# Mutating a minibinder against a Runella nucleotidyltransferase domain

The site poses a mixed chemical problem: a binder must cover exposed hydrophobic side chains while accommodating the charged groups beside them. The target is a polymerase beta nucleotidyltransferase domain-containing protein from Runella, and the starting binder is a helical protein of 76 residues.

Target: MVSSFAFFDEIKNYLRQQRVTKAALFGSFARGEQHEFSDIDLAIEKEGMTFFELLQMEEDLEKLTQRKIDIVEFSAIKPSIRPYIIKDLIRLV

Starting binder: PSEAEMERGHRRALRRRLGADLPALRRLAALPEAEQRRRLGALHREFFVGYPPAIAARFSPLFYRVAFETIEELLQ

The two are predicted to dock like this:
Amino acid sequence: MVSSFAFFDEIKNYLRQQRVTKAALFGSFARGEQHEFSDIDLAIEKEGMTFFELLQMEEDLEKLTQRKIDIVEFSAIKPSIRPYIIKDLIRLV
Amino acid sequence: PSEAEMERGHRRALRRRLGADLPALRRLAALPEAEQRRRLGALHREFFVGYPPAIAARFSPLFYRVAFETIEELLQ
């Protein structure tokens, strides 16, 4: 069983290599409610990131982690909802 | 916001997001429509992050209609 530290270290390394400036977990992993099949929800910030780059990052991280990865940009989160997402974040980058 | 206001907001955001890399958009548009919808699902998730699933589902048809219209407009 891969430890949760090694798992997140791989994600951190990948995101730094991709020049991501800010990244955090949210959702079930951020609240410690994850189970065997839980998706990994990431909020990221990268200058100039395109939708197509986001798709590539999801695919790359899915290969690294063997889990479904759902990425959103921080800027895409509606201001009215942002406080509810931000309160549980676990910073990775 | 009204449905018309939501549509205008979606169209503006989709034009920005899909228009950022036209060669990549052309490759997406060459895929079977079901595959295009699957990949566009990532934007749908982003547009509705934090919303109840019922709300996201209710506005899915609007989202995808505007997305495909936007793809067509950008690649004319």

All structures and effects come from comparing computed interfaces, and none is measured. Each design mutates the incumbent, the best binder so far. Residues belong to the binder unless labelled as the target's.

Design 1. The L18K/L43E variant should bind far less tightly than the starting binder. L18 in helix 1 and L43 in helix 3 both lie against target F51, and the mutant has no reliable modelled pose. Charges are probably poor replacements around this aromatic ring.

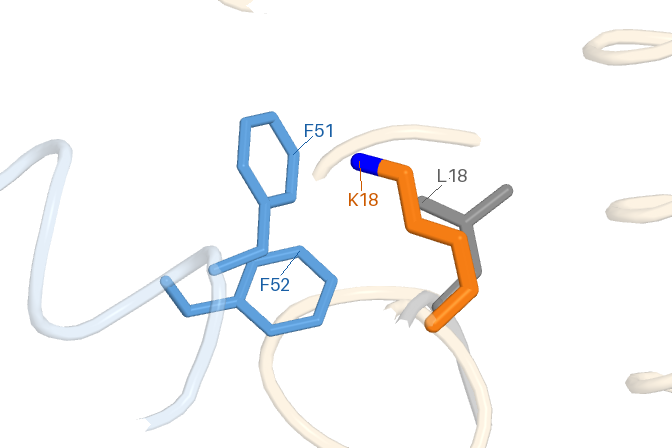
L18K, overlaid on the earlier design's pose near target F51 and F52, with the old side chain gray, the new one orange and the target blue. Only one of the repeated predictions is pictured each time, with dashes for its possible hydrogen bonds; a bond that most other predictions lack is treated as absent in the text.

Design 2. For A42G/L43F, the model expects binding to fall sharply. A42 in helix 3 only grazes target F51, L54, L55 and E58, and the mutant cannot be placed with confidence. Glycine may weaken the helix, or phenylalanine may crowd target F51.

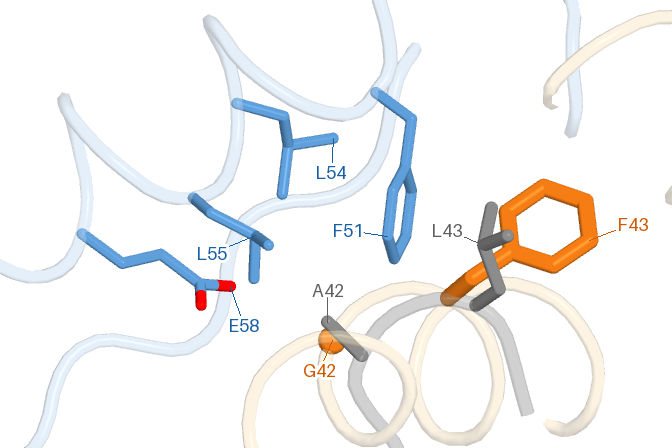
A42G and L43F near target F51, L54, L55 and E58.

Design 3. A42V/V49F is predicted to be affinity-enhancing and becomes the incumbent. V42 rests against target F51, L54 and L55, which alanine hardly reached. Loop residue F49 keeps valine's contacts with target F26, V72 and I77 and extends to I81 and I85. Both mutations plausibly fill hydrophobic space, though their shares cannot be separated. R45 also gains a hydrogen bond to the backbone of target I71.

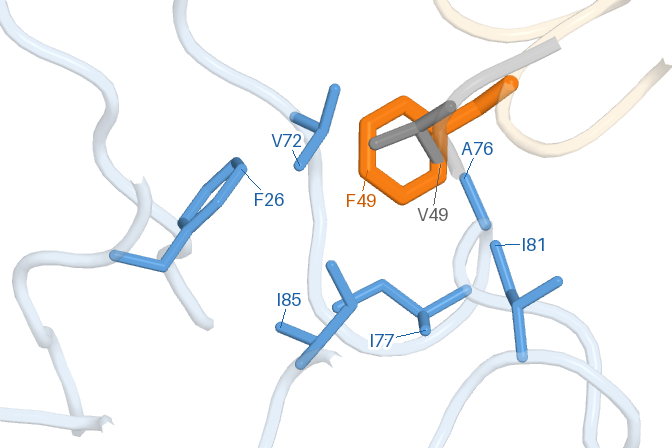
V49F among target F26, V72, A76, I77, I81 and I85.

Design 4. The computed effect of L18I/R39G on binding is strongly negative. I18 still meets target F51, but G39 in helix 3 largely gives up arginine's contact with target L55, and V42 loses target F51. Lost packing and a more flexible helix may both contribute.

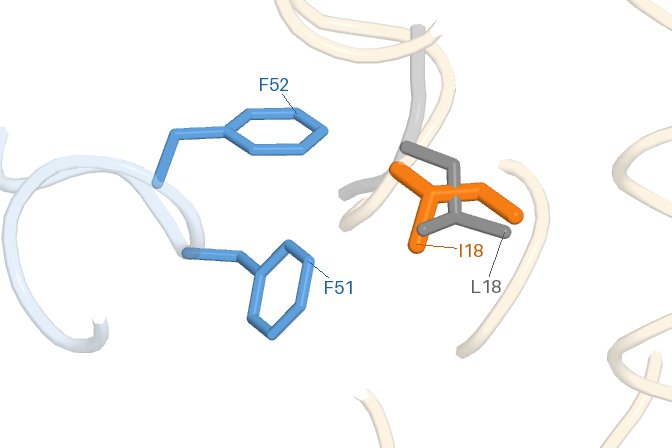
L18I beside target F51 and F52.

Design 5. R17F/L28Y presumably leaves the binder about on par with the incumbent in modelled binding, and is not kept. In helix 1, F17 trades a salt bridge with target E73 for contacts with target T50 and F51, including a backbone hydrogen bond. In helix 2, Y28 reaches target F52 as well as F51. R45 loses its bond to target I71, so gains and losses may cancel.

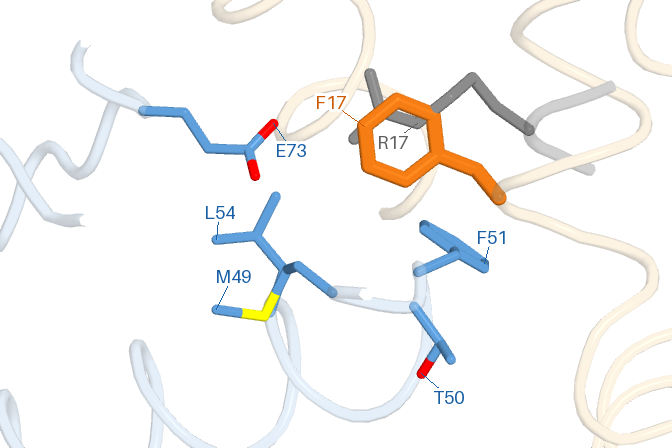
R17F near target M49, T50, F51, L54 and E73.

Design 6. According to the prediction, L43W/Y51W makes the binder much worse at holding the target. The original side chains contact target F51 and K78 respectively, and no dependable pose emerges without them. Position 43 may lack room for a ring, as design 2 also suggests.

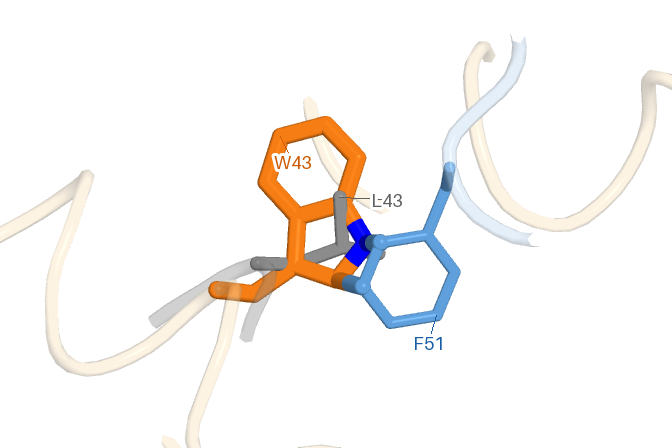
L43W beside target F51.

Design 7. The L25I/R45S variant is predicted to bind far less tightly than the incumbent, and its pose is uncertain. L25 in helix 2 lies against target F52. R45 in helix 3 forms salt bridges with target E58 and D70, which serine is too short and lacks the charge to replace.

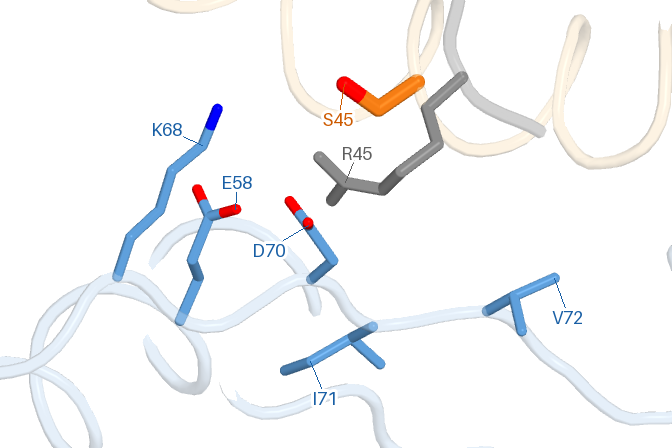
R45S near target E58, K68, D70, I71 and V72.

Design 8. For A20E/P32S, the model expects binding to rise, and both mutations are carried forward. E20 in helix 1 retains alanine's contact with target T50 and adds a hydrogen bond to the backbone of target F51, a ring that R17 now also contacts. Loop position 32 has no stable target contact before or after, so the new bond is the likelier cause, though it is not isolated.

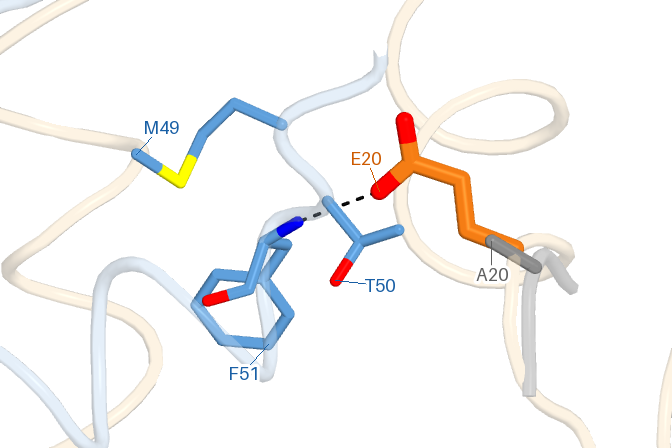
A20E near target M49, T50 and F51.

Design 9. E20I/Y51E is classed by the prediction as affinity-reducing. I20 touches target T50 and F52 but cannot make glutamate's hydrogen bond, and R17 loses target F51. Loop residue E51 replaces tyrosine's packing against target K78 with a salt bridge, which apparently does not compensate.

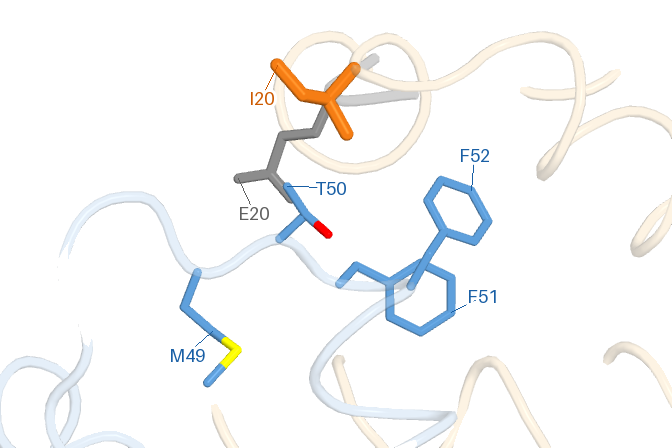
E20I near target M49, T50, F51 and F52.

Design 10. R17N/A24W has a strongly negative predicted effect on binding. N17 loses the salt bridge with target E73 and most contact with target F51. W24 in helix 2 meets target F52, as alanine did. Design 5 tolerates losing the same bridge, so missing packing or tryptophan's bulk may matter more.

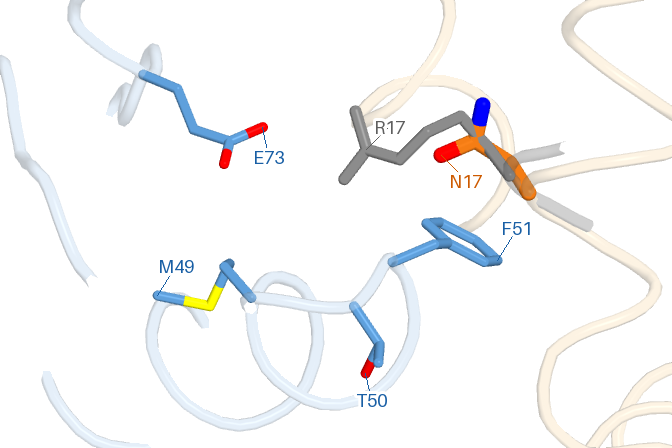
R17N near target M49, T50, F51 and E73.

Design 11. L40M/G50L is expected to make the binder far inferior to the incumbent. M40 in helix 3 loses leucine's marginal contact with target F51. L50 gains packing against target I77 and I81, but F49 loses target I81 and Y51 loses target K78. Replacing glycine may distort the loop and displace these neighbours.

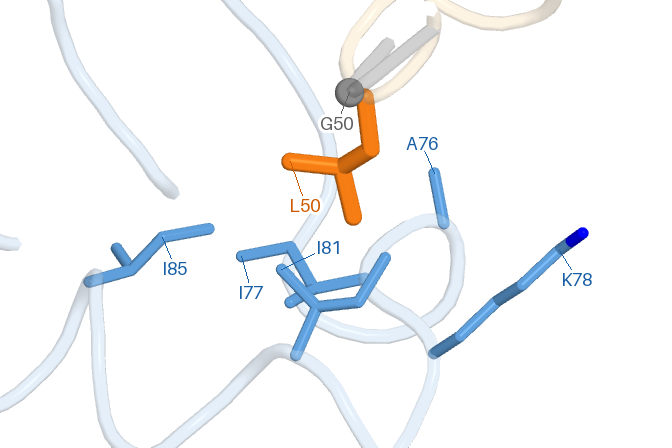
G50L near target A76, I77, K78, I81 and I85.

Design 12. In the prediction, L18V/F49M leaves the binder much worse at holding the target. V18 still touches target F51. M49 keeps target V72, I77 and I81 but loses F26, I85 and a backbone hydrogen bond to target K78. Methionine probably fills this patch less completely than the ring, although the shorter V18 may contribute.

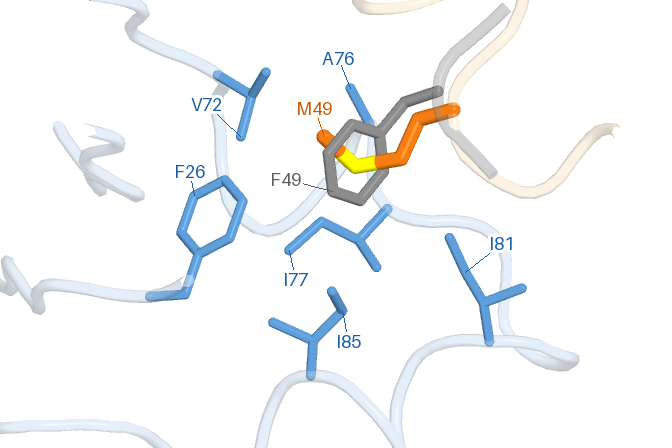
F49M among target F26, V72, A76, I77, I81 and I85.

Design 13. The L28F/R39K variant should bind less tightly than the incumbent. F28 lies against target F51, F52 and L55, where leucine only brushed the two rings. K39 keeps target L55 and adds a salt bridge with target E59. E46 loses packing against target V72 and E73, but the contacts do not clearly explain the decline.

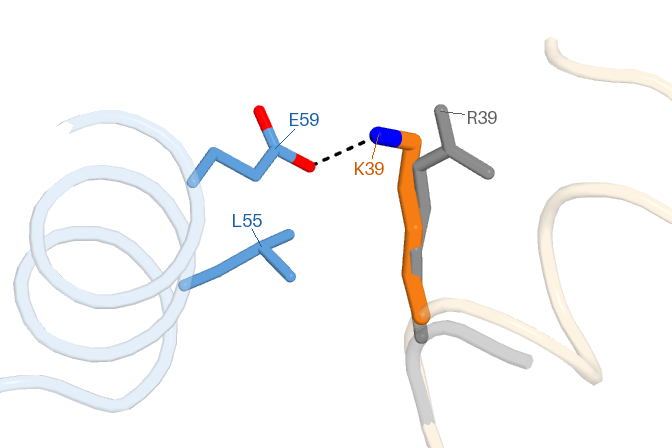
R39K beside target L55 and E59.

Design 14. For E46Q/Y51W, the model expects binding to rise, giving a new incumbent. E46 in helix 3 sat close to the like-charged target E73. Neutral Q46 keeps the hydrogen bond to that residue's backbone, adds one to the backbone of target I71, and contacts target L54 and V72. W51 retains little contact with target K78. Relieved repulsion and the extra bond probably account for the gain.

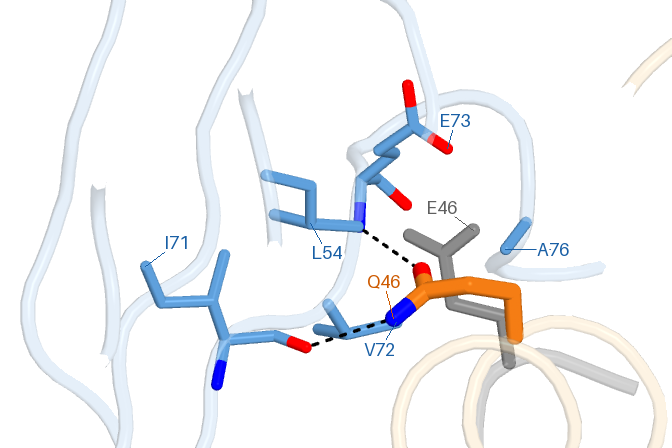
E46Q near target L54, I71, V72, E73 and A76.

Design 15. E20A/Q46E is predicted to be affinity-reducing. These reversions remove the hydrogen bonds from position 20 to target F51 and from position 46 to target I71, and return a negative charge to the vicinity of target E73. Since S32 and W51 remain, the result supports a contribution from E20, Q46 or both.

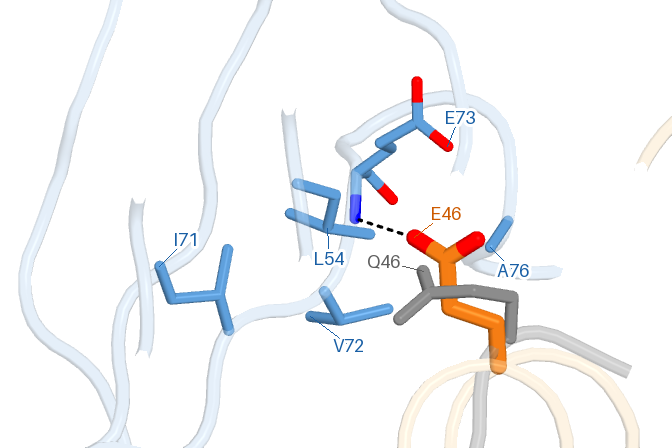
Q46E near target L54, I71, V72, E73 and A76.

Design 16. The modelled effect of R45N/Q46R on binding is strongly negative. N45 makes no lasting target contact, forfeiting the salt bridges with target E58 and D70. R46 gains a bridge with target E73 but loses glutamine's hydrogen bonds to the target backbone. The new charge pair seems a poor substitute for that network.

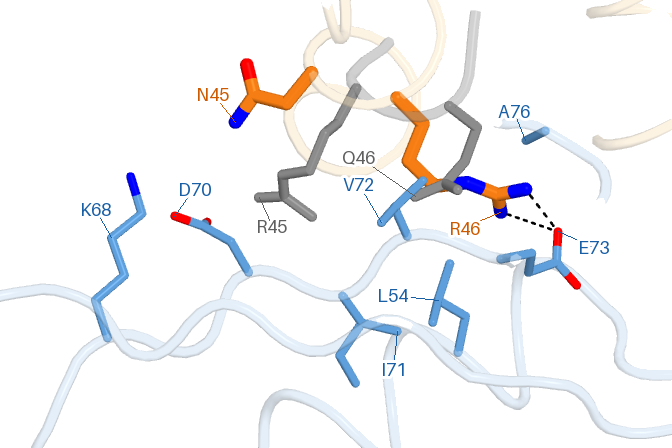
Q46R and R45N near target L54, K68, D70, I71, V72, E73 and A76.

Design 17. L18E/R45Y presumably makes the binder far inferior to the incumbent in predicted binding, and the pose is unresolved. The mutations replace the leucine beside target F51 with a charge and remove the cation serving target E58 and D70. Either could be responsible.

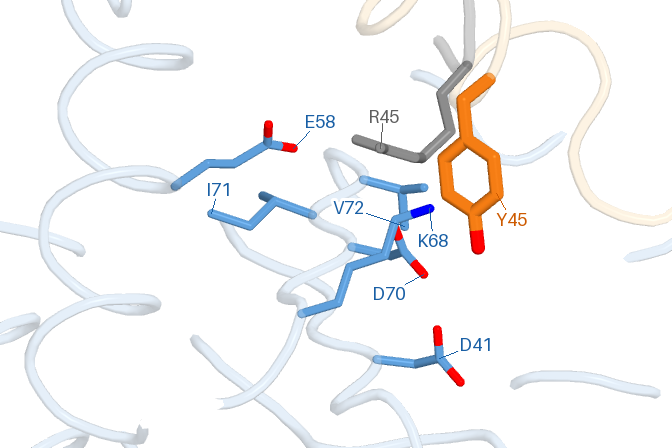
R45Y near target D41, E58, K68, D70, I71 and V72.

Design 14 is the best overall, carrying A20E, P32S, A42V, E46Q, V49F and Y51W. Its modelled interface is confident, and it is predicted to bind far better than the starting binder.

Final binder: PSEAEMERGHRRALRRRLGEDLPALRRLAALSEAEQRRRLGVLHRQFFFGWPPAIAARFSPLFYRVAFETIEELLQ

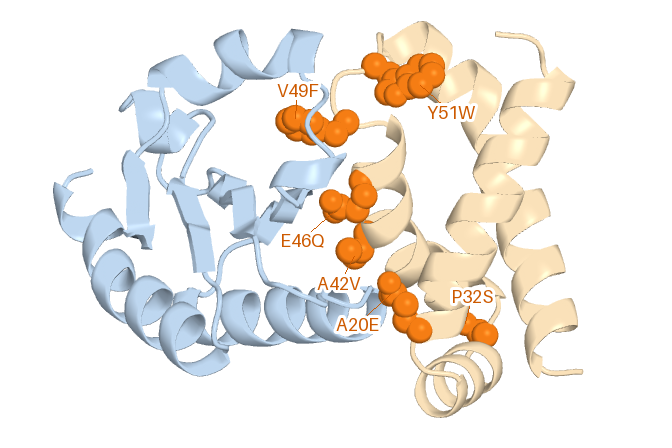
The final complex, with the target pale blue, the binder pale orange and side chains that differ from the start as orange spheres.

The predictions favor close hydrophobic cover of two target patches. At the first, L18 and L43 flank target F51, V42 spans target F51, L54 and L55, and A24 and L25 meet target F52, while R39 leans on target L55. At the second, an aromatic ring at position 49 reaches target F26, V72, I77, I81 and I85. The favored polar groups are arginine at 45 for target E58 and D70, a neutral amide at 46 for the backbone of target I71 and E73, and a hydrogen-bond acceptor at 20 for the backbone of target F51.

Because mutations come in pairs, individual effects remain inferences. With that limit, the predictions argue against replacing L18, L43 or R45, introducing glycine into helix 3, putting a bulky residue in place of G50, or placing an acid at position 46. Extra contacts or salt bridges do not reliably improve predicted binding when existing ones are lost in exchange.